A proline sits in a loop of this target with an acidic residue on either side of it, so a binder meets a greasy patch and negative charge within a few residues of each other. The target is the phosphohistidine phosphatase SixA from Methylococcaceae, an enzyme that removes phosphate from histidine side chains. The binder is a nanobody. Structures and outcomes alike are computed, not measured: each reported effect rests on how a structure prediction model scored the interface. Residues are numbered straight along each chain as shown, not by an antibody scheme.

Target sequence: MAKTLMLLRHGKSDWEVDADDFNRPLKKRGKKAAVRIGQWMRKQKLKPGLIVTSPAVRAQTTAERASEALGFAGAEIIRDQRLYEAELADFKAVLSDCPADIGRILLVGHNPGLETLLHYLVAGIEMPDDGKLLATATLAVLTMPSDWTELNEHCAKLVSITRASSLS

Starting nanobody: QVQLVETGGGLVQAGGSLRLSCAASGNIFSNTPVGWFRQAPGKQRELVAAIYRRGRLYYADSVKGRFTISRDNTKGSVYLQMNSLKPEDTAVYYCAALARVSPDRYRLYWGRGTQVTVSS

Backbone model:
């Protein structure tokens, strides 16, 4: 059975707060964008069976707000350090460690790792006019092989890329 | 309702050892990902060690070679053996297990935590 991978880049973060990178929080509009993405996912019936996030504050907050909007009252979100400053091997490890029978997974993380993963998984992705494939609060939805351990180059099909800013 | 109970925390001198245990209500440790997290004051909770599906093990870099996670399926228990403890290991340690809550959804369940304090 084909599986669904969803990749979400964290919302707009607040560079004016005096915090190190790990603890830099979302801006108010970044939190709102996360909610809009979660609401859109719910309307599209894209409810994940598992949510895994980088523990960086901006990613974790994005995951929390999107999860709440999806209707996951009291839902647990897995924080996995391997998604912070992730390389391709980290993404492969995180996915291979998930339960085999999960059909839909949401990963919340950062660039450049998420864009690198997307280009690895999907052949021939056309860049948008502004050159920002995964802007903040942007969700990519992929059709994946039936086994989370089979993450080979160009193994996925791109279903959609949705920016929170394009949602009404 | 799933409940996890940690035991084995306490105060120990640097260089010492502790063994944490986690017992669960229900049948949640069979072939599901389980792990230990820790949270030091003012810090975010971090994954320390895990047993994933098919028995694959994970250890955070800061504990590799010092900590060992294990599972006893007959007793329904998960353990964390902590050797060569450092003051930096001081934290509340939480057992966690990923359990199915519906045919296509999993949720991470947490224990209440056990304090580990390593004095210099």
């Amino acid at each position: 059975m084909a599986k669904t991978l969803m990749l979400l880049r964290h919302g707009k973060s607040d560079w004016e707060v005096d915090a190190d990178d790990f603890n830099r929080p979302l801006k108010k509009r970044g939190k709102k964008a996360a909610v809009r993405i979660g609401q859109w996912m719910r309307k599209q019936k894209l409810k994940p069976g598992l949510i895994v996030t980088s523990p960086a504050v901006r990613a974790q907050t994005t995951a929390e707000r999107a999860s709440e909007a999806l209707g996951f009252a009291g839902a647990e979100i897995i924080r996995d350090q391997r998604l912070y400053e992730a390389e391709l091997a980290d993404f492969k490890a995180v996915l291979s460690d998930c339960p085999a029978d999960i059909g839909r997974i949401l990963l919340v993380g950062h660039n450049p790792g998420l864009e690198t993963l997307l280009h690895y998984l999907v052949a021939g992705i056309e860049m948008p006019d502004d050159g920002k494939l995964l802007a903040t609060a942007t969700l990519a939805v992929l059709t994946m092989p039936s086994d989370w351990t089979e993450l080979n180059e160009h193994c996925a099909k791109l279903v959609s890329i949705t920016r929170a800013s394009s949602l009404s | 309702q799933v409940q996890l109970v940690e035991t084995g925390g306490g105060l120990v001198q640097a260089g010492g050892s502790l063994r944490l245990s986690c017992a669960a209500s229900g049948n949640i440790f069979s072939n599901t990902p389980v792990g230990w997290f820790r949270q030091a004051p003012g810090k975010q909770r971090e994954l320390v060690a895990a047993i994933y599906r098919r028995g694959r093990l994970y250890y955070a870099d800061s504990v590799k070679g010092r900590f060992t996670i294990s599972r006893d399926n007959t007793k329904g228990s998960v353990y964390l053996q902590m050797n060569s403890l450092k003051p930096e290991d001081t934290a509340v340690y939480y057992c966690a297990a990923l359990a199915r809550v519906s045919p296509d959804r999993y949720r991470l369940y947490w224990g209440r935590g056990t304090q580990v304090t390593v004095s210099s």

The proline is the target's Pro99, and the acids are Asp97 and Asp101. Around them lie Gly49, Leu50 and Phe72, the strand residues Ile78 to Asp80, and the helix residues Ala75, Glu76, Gln81 and Arg82. In the starting model, the nanobody's CDR1 contributed Pro33, which lay against Pro99. From CDR2, Tyr52 and Tyr58 reached Arg82, Arg53 hydrogen-bonded to the loop backbone, and Arg56 sat between Asp97, which it paired with, and Arg82, which carries the same charge. From CDR3, Leu98 covered Leu50, Ile78 and Pro99, Arg100 formed a salt bridge with Asp101, and Tyr106 touched Pro99, Asp101 and Ile102 while hydrogen-bonding to Gly49 and Asp101. This design was the first template.

The first mutant combined Pro33Gln + Tyr58Ser + Arg100Lys. In the template, Pro33 rested on the target's Pro99, Tyr58 on Arg82, and Arg100 was paired with Asp101. Together the mutations were predicted to be harmful, and the template stayed. The model offered no placement of the new side chains that could be trusted, so the contacts cannot say which mutation mattered.

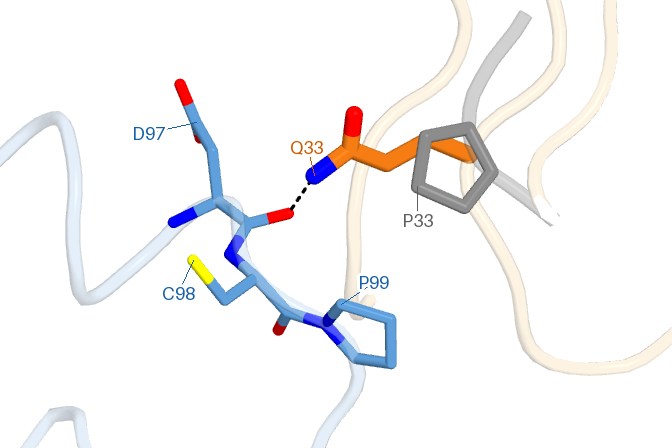
Close-up of Pro33Gln near the target's Asp97, Cys98 and Pro99, with the old side chain in gray, the new one in orange and the target's residues in blue. These views use one predicted model apiece and draw its polar contacts as dashes; the text counts only contacts that most of the models share.

Next came Tyr58Ser + Arg100Lys, with proline left at position 33. Tyr58 again began against Arg82 of the target, and Arg100 in its salt bridge with Asp101. This pair, too, was predicted to be harmful, so the template did not change. No reliable pose came with it. Lysine keeps the positive charge that Asp101 calls for, whereas serine gives up a whole aromatic ring, but the pair alone could not separate the two.

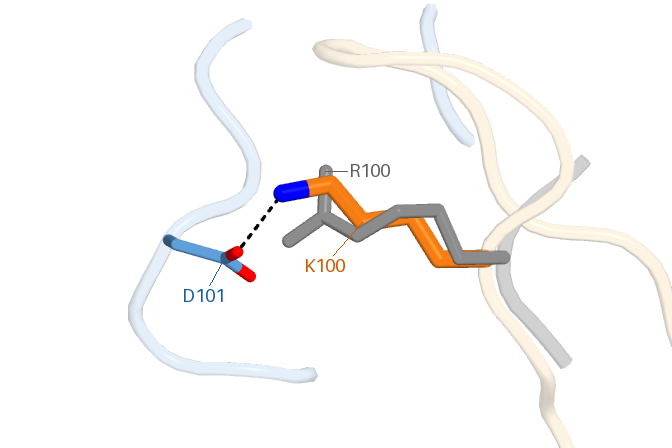
Close-up of Arg100Lys beside the target's Asp101.

Leu98Val was a single mutation in CDR3. Leu98 lay over the target's Leu50, Ile78 and Pro99, a thoroughly greasy contact. A harmful effect was predicted, and leucine was kept. The valine could not be placed with confidence. Valine is just as greasy but branches right next to the backbone, so a likely reason is a poorer fit of shape, not a loss of hydrophobic character.

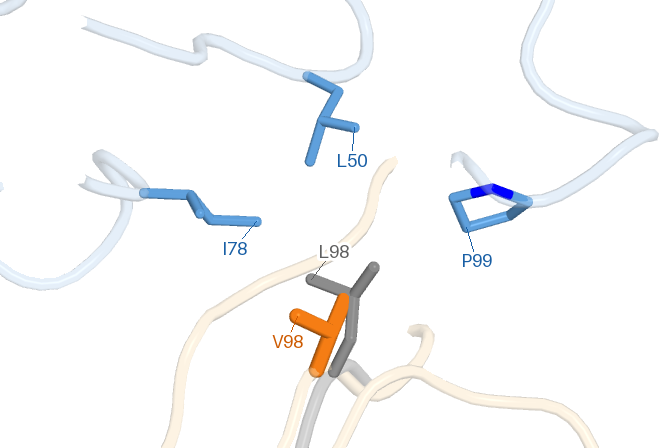
Close-up of Leu98Val near the target's Leu50, Ile78 and Pro99.

Tyr58Ser then appeared alone. In CDR2, Tyr58 set its ring against the side chain of the target's Arg82. By itself the mutation was predicted to be harmful, and the template held. Again there was no dependable pose. Serine is too small to replace the ring's contact surface, which probably explains the loss. The result also means that Tyr58Ser could account for the harm in the two earlier mutants that carried it, without showing that Arg100Lys or Pro33Gln did any.

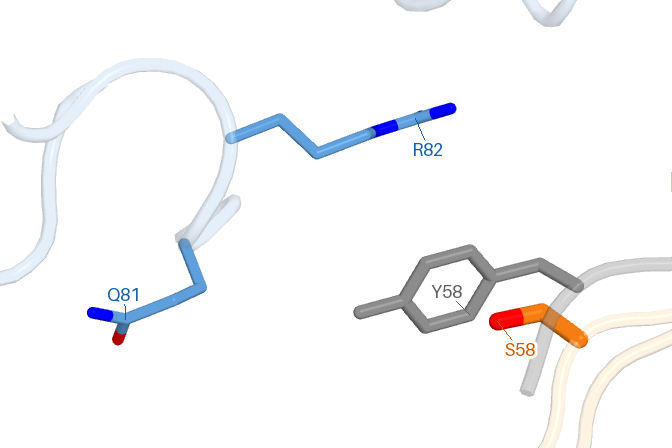
Close-up of Tyr58Ser near the target's Gln81 and Arg82.

Ser30Asn + Pro33Gln + Val101Ala followed. Of the three old residues, only Pro33 touched the target, at Pro99; Ser30 and Val101 had no steady contact. The combination was predicted to be strongly helpful and became the new template. Gln33 merely grazed Ile78, and Asn30 and Ala101 touched nothing steadily. The gains lay elsewhere: Arg53 now also hydrogen-bonded to the backbone of Asp97, and Arg54 rested on Ser96 while its own backbone hydrogen-bonded to Asp97. In exchange, the backbone bond from Leu47 to Gln81, the bond from Tyr52 to Arg82 and the contact of Arg53 with Pro99 were lost. A better seating of CDR2 on the loop is a plausible reason, but no single mutation can be credited.

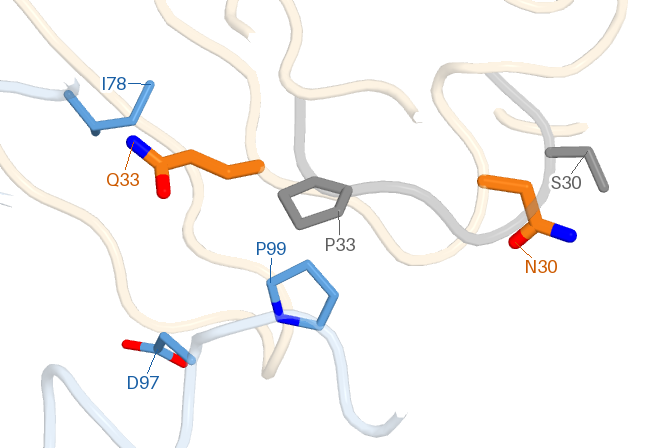
Close-up of Pro33Gln and Ser30Asn, with the target's Ile78, Asp97 and Pro99.

The next mutant was Tyr52Gln + Arg53Ile + Arg105Tyr. Tyr52 lay on the target's Arg82 and Asp97. Arg53 hydrogen-bonded to the backbone of Ser96, Asp97 and Cys98, and Arg105 touched Gly49 and Phe72 while forming a salt bridge with Glu76. The set was predicted to be harmful, and none of it was carried forward. The whole pose shifted. Gln52 kept only Asp97, Ile53 moved onto Pro99, and Tyr105 touched Gly49, Phe72 and Ala75. Arg56 did pair with Asp97, but two arginines had gone from an acidic site, and the lost polar contacts are a likely reason for the decline.

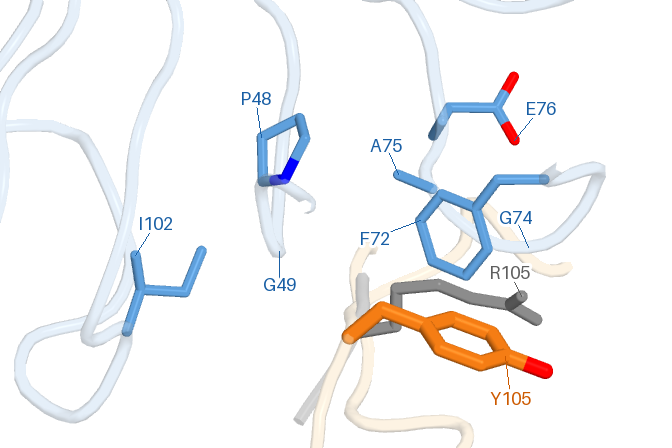
Close-up of Arg105Tyr near the target's Pro48, Gly49, Phe72, Gly74, Ala75, Glu76 and Ile102.

Arg56Ser + Arg100Lys changed two arginines. Arg56 now stood close to the target's Arg82, like charge facing like, and Arg100 held its salt bridge with Asp101. The pair was predicted to be helpful, and the mutant became the template. Ser56 only brushed Arg82 and Asp97, Lys100 kept the salt bridge, and Tyr52 gained contact with Asp80. Relief from the repulsion at Arg82 is the simplest inference, though the two mutations were not separated here.

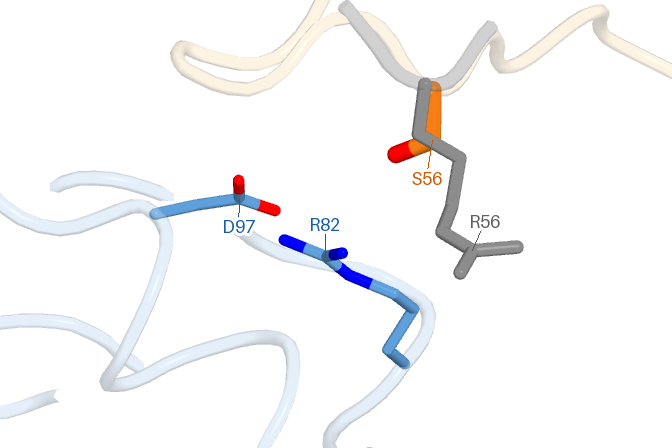
Close-up of Arg56Ser near the target's Arg82 and Asp97.

Then came Tyr52His + Tyr58Asn + Leu108Tyr. Tyr52 lay against the target's Asp80, Arg82 and Asp97, Tyr58 against Gln81, and Leu108 against Ile78. The outcome was predicted to be harmful, and the template remained. His52 lost Asp80, and Asn58 made only glancing contact with Arg79, Asp80 and Gln81. Tyr108 actually gained, adding Glu76 to Ile78 and a hydrogen bond from its backbone to Glu76. Smaller side chains at 52 and 58 may have cost more surface than position 108 gave back.

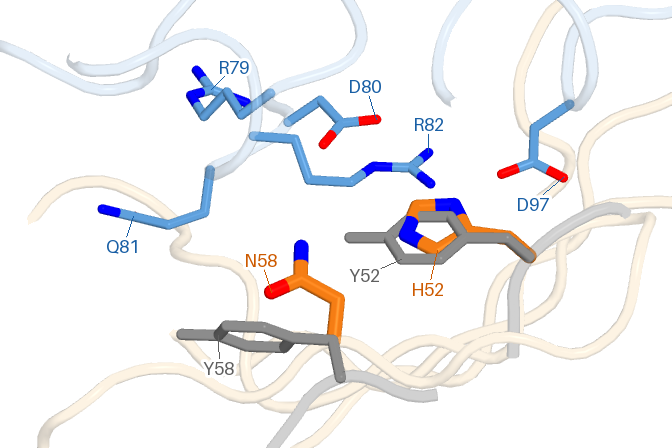
Close-up of Tyr52His and Tyr58Asn near the target's Arg79, Asp80, Gln81, Arg82 and Asp97.

Gln33Asn + Tyr106Gln joined a slight contact to a central one. Gln33 just reached the target's Ile78. Tyr106 covered Pro99, Asp101 and Ile102, bonded to Asp101, and paired backbone to backbone with Gly49. The mutant was predicted to be severely harmful and was dropped. Neither new residue could be placed reliably. Glutamine is polar but has no aromatic ring to cover the proline and isoleucine, a likely reason if position 106 was the main cause.

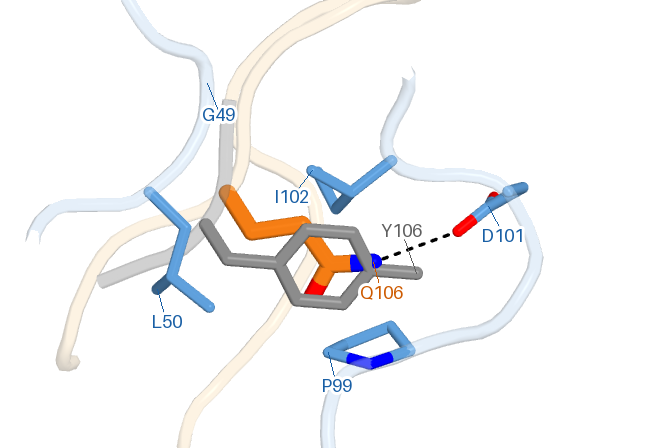
Close-up of Tyr106Gln near the target's Gly49, Leu50, Pro99, Asp101 and Ile102.

Tyr52Val + Arg53Leu + Leu108Phe made CDR2 greasier. Tyr52 touched the target's Asp80, Arg82 and Asp97, Arg53 held the backbone of Ser96, Asp97 and Cys98, and Leu108 sat on Ile78. A large harmful effect was predicted, and the template was kept. There was no credible pose for any of the three. Valine and leucine cannot form side-chain hydrogen bonds or answer the charge of Asp97, which may be why, though the share of each mutation is unknown.

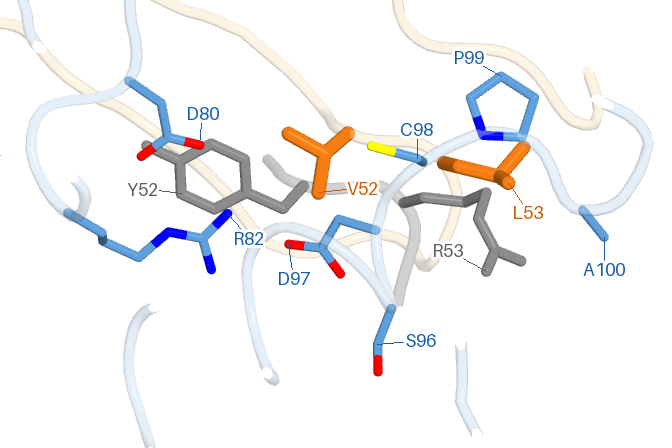
Close-up of Arg53Leu and Tyr52Val near the target's Asp80, Arg82, Ser96, Asp97, Cys98, Pro99 and Ala100.

Tyr52Lys + Ser56Asp + Tyr106Leu came next. Tyr52 had its place on Asp80, Arg82 and Asp97 of the target, Ser56 skimmed Arg82 and Asp97, and Tyr106 held Gly49, Pro99, Asp101 and Ile102. The trio was predicted to be very harmful, leaving the template as it was. The new contacts could not be read from the model. Leucine is greasy but cannot make the tyrosine's side-chain hydrogen bond to Asp101, one possible contributor among three.

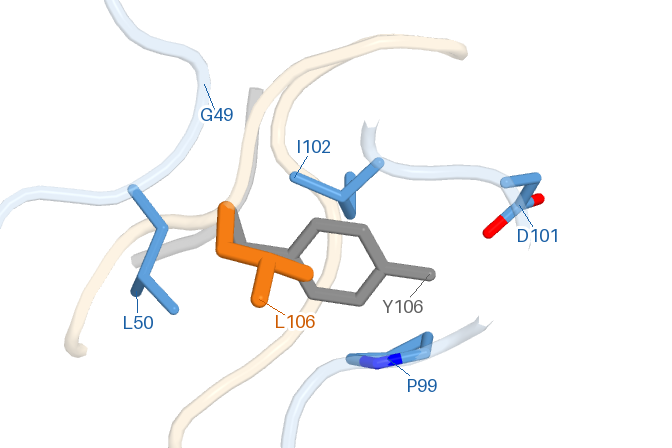
Close-up of Tyr106Leu near the target's Gly49, Leu50, Pro99, Asp101 and Ile102.

Ala99Gly lay in CDR3, between Leu98 and Lys100. Ala99 had no steady contact with the target. The mutation was predicted to be helpful, and glycine was carried forward in the new template. Gly99 touched nothing steadily either, so the contacts do not explain the gain.

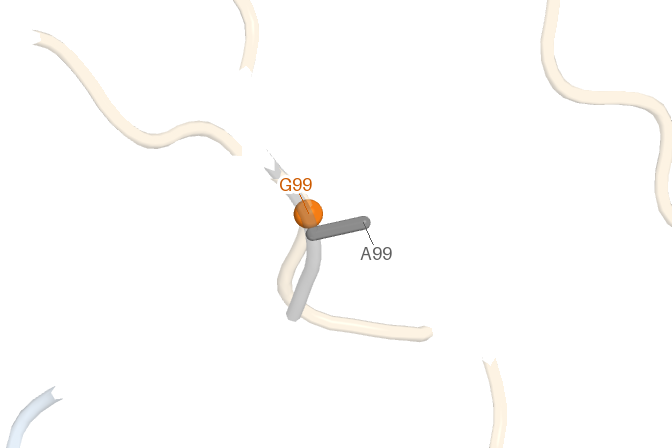
Close-up of Ala99Gly, where no target residue is close enough to be drawn.

Arg53Tyr + Arg105Phe + Leu108Phe put three aromatic rings at the interface. Arg53 hydrogen-bonded to the backbone of the target's Ser96, Asp97 and Cys98, Arg105 touched Gly49 and paired with Glu76, and Leu108 sat on Ile78 while pairing backbone to backbone with Ala75. Such a change was predicted to be severely harmful, and the arginines and leucine stayed. Tyr53 did cover Cys98, Pro99 and Ala100, Phe105 met Gly49 and Ala75, Phe108 reached Glu76 and Ile78, and Ser56 bonded to Asp97. Yet Arg54 lost its contact with Ser96 and its backbone bond to Asp97. Added ring surface probably did not make up for two lost positive charges.

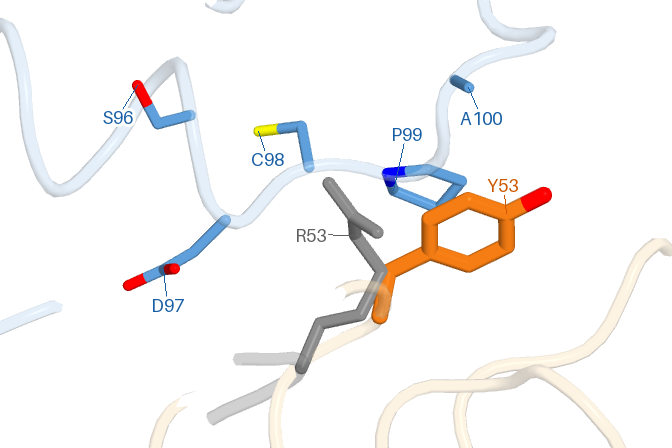
Close-up of Arg53Tyr near the target's Ser96, Asp97, Cys98, Pro99 and Ala100.

Leu98Ile swapped one greasy side chain for another of equal size. Leu98 still covered the target's Leu50, Ile78 and Pro99. The mutation was predicted to be harmful, so leucine remained. Ile98 kept only Ile78, and a new salt bridge from Arg107 to Glu76 did not compensate. Like valine, isoleucine branches beside the backbone, which again suggests that shape matters here as well as greasiness.

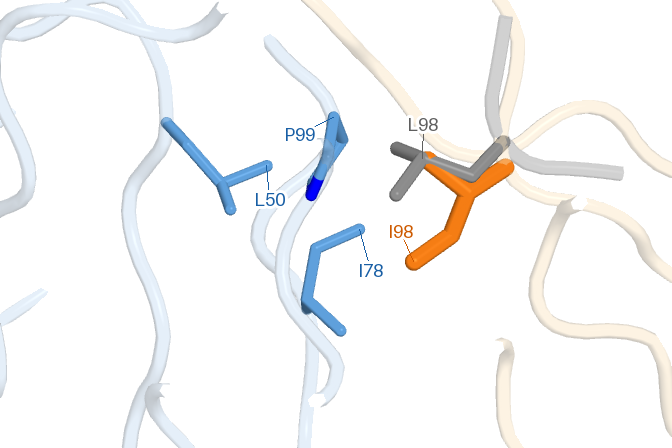
Close-up of Leu98Ile near the target's Leu50, Ile78 and Pro99.

Gln33Asp + Arg105Leu + Tyr106Arg altered CDR1 and CDR3 together. Gln33 barely met the target's Ile78, Arg105 touched Gly49 and paired with Glu76, and Tyr106 made its contacts with Gly49, Pro99, Asp101 and Ile102. The prediction was strongly harmful, and the template stood. No trustworthy pose emerged. Leucine cannot pair with Glu76 and arginine has no aromatic ring, so either loss may have contributed.

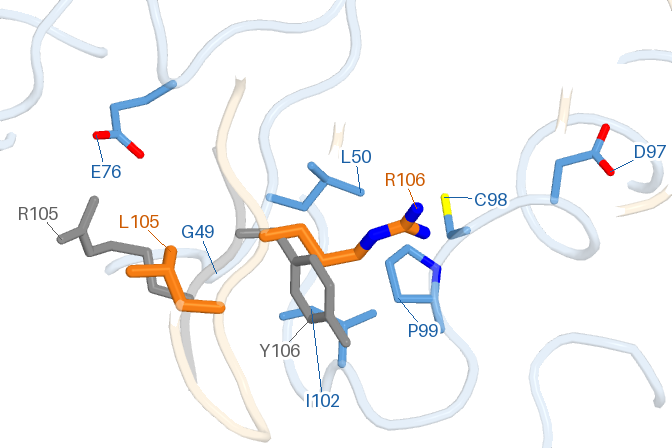
Close-up of Tyr106Arg and Arg105Leu, laid onto the earlier design's pose, near the target's Gly49, Leu50, Glu76, Asp97, Cys98, Pro99 and Ile102.

Lys100Arg restored the starting residue at that position. Lys100 formed a salt bridge with the target's Asp101. On its own, the mutation was predicted to be harmful, and lysine was retained. Arg100 made the same salt bridge, so the listed contacts do not explain the preference.

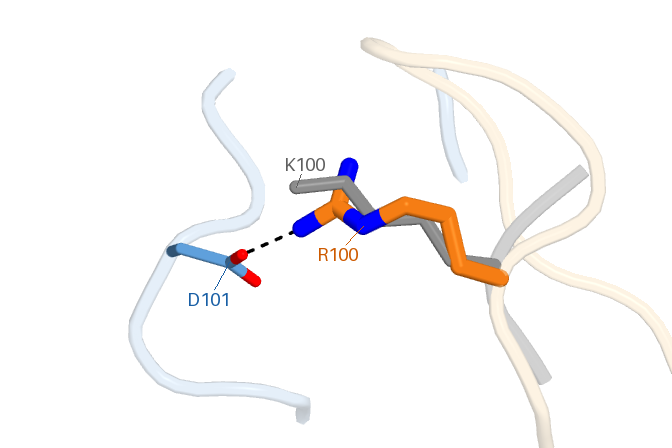
Close-up of Lys100Arg beside the target's Asp101.

Tyr52Arg + Tyr106Arg replaced two tyrosines with positive charge. Tyr52 lay on the target's Asp80, Arg82 and Asp97, and Tyr106 on Pro99, Asp101 and Ile102, with its bonds to Gly49 and Asp101. The double mutant was predicted to be extremely harmful and was not adopted. It had no dependable pose. Charge near these acids evidently did not replace the two rings, and Arg52 might also have met repulsion from Arg82.

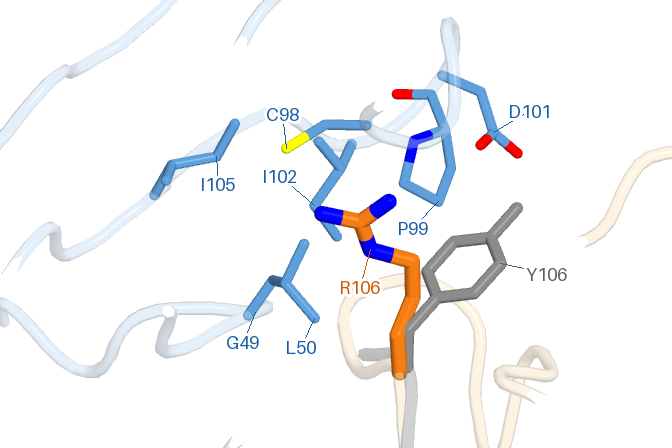
Close-up of Tyr106Arg, laid onto the earlier design's pose, near the target's Gly49, Leu50, Cys98, Pro99, Asp101, Ile102 and Ile105.

The overall best design was therefore the template that included Ala99Gly. It differs from the start by Ser30Asn + Pro33Gln + Arg56Ser + Ala99Gly + Arg100Lys + Val101Ala, and was predicted to be far better than the start.

Final nanobody: QVQLVETGGGLVQAGGSLRLSCAASGNIFNNTQVGWFRQAPGKQRELVAAIYRRGSLYYADSVKGRFTISRDNTKGSVYLQMNSLKPEDTAVYYCAALGKASPDRYRLYWGRGTQVTVSS

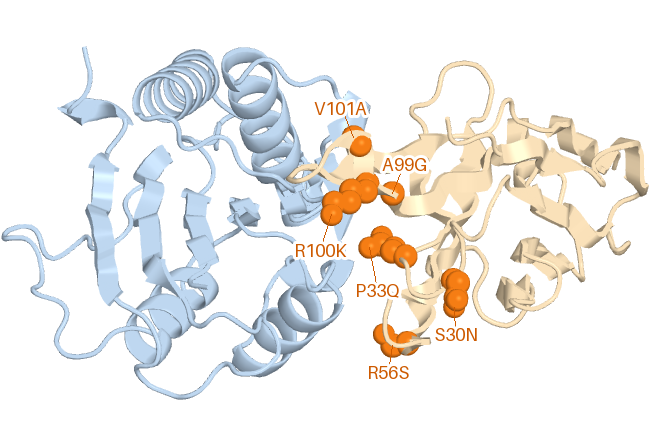
The whole final complex, with the target in pale blue, the binder in pale orange and the side chains that differ from the start as orange spheres.

What the predictions favor at this site is a few aromatic and greasy anchors set among well-placed positive charges. The firmest lessons come from single mutations. Position 98 needs leucine, over Leu50, Ile78 and Pro99 of the target; both valine and isoleucine were worse. Position 58 needs a large side chain such as tyrosine, since serine alone was harmful. Position 100 favored lysine over arginine opposite Asp101, and position 99 favored glycine over alanine, both for reasons the contacts do not show.

Other lessons are less certain because mutations came together. Tyr106 looks central: glutamine, leucine and arginine all appeared there only in strongly harmful mutants. Tyr52 also seems best kept, as no mutant that replaced it was helpful. Arg53 and Arg105 appear to earn their places through the loop backbone and Glu76, and every mutant that removed their charge was harmful. Leu108 is best left alone, though larger rings there were never judged separately. At position 56, near Arg82, small and neutral serine came with a gain, while aspartate appeared only in a harmful mutant. The predictions advise against giving up positive charge beside the acids, adding it close to Arg82, or trading the tyrosines for side chains that lack their size and ring.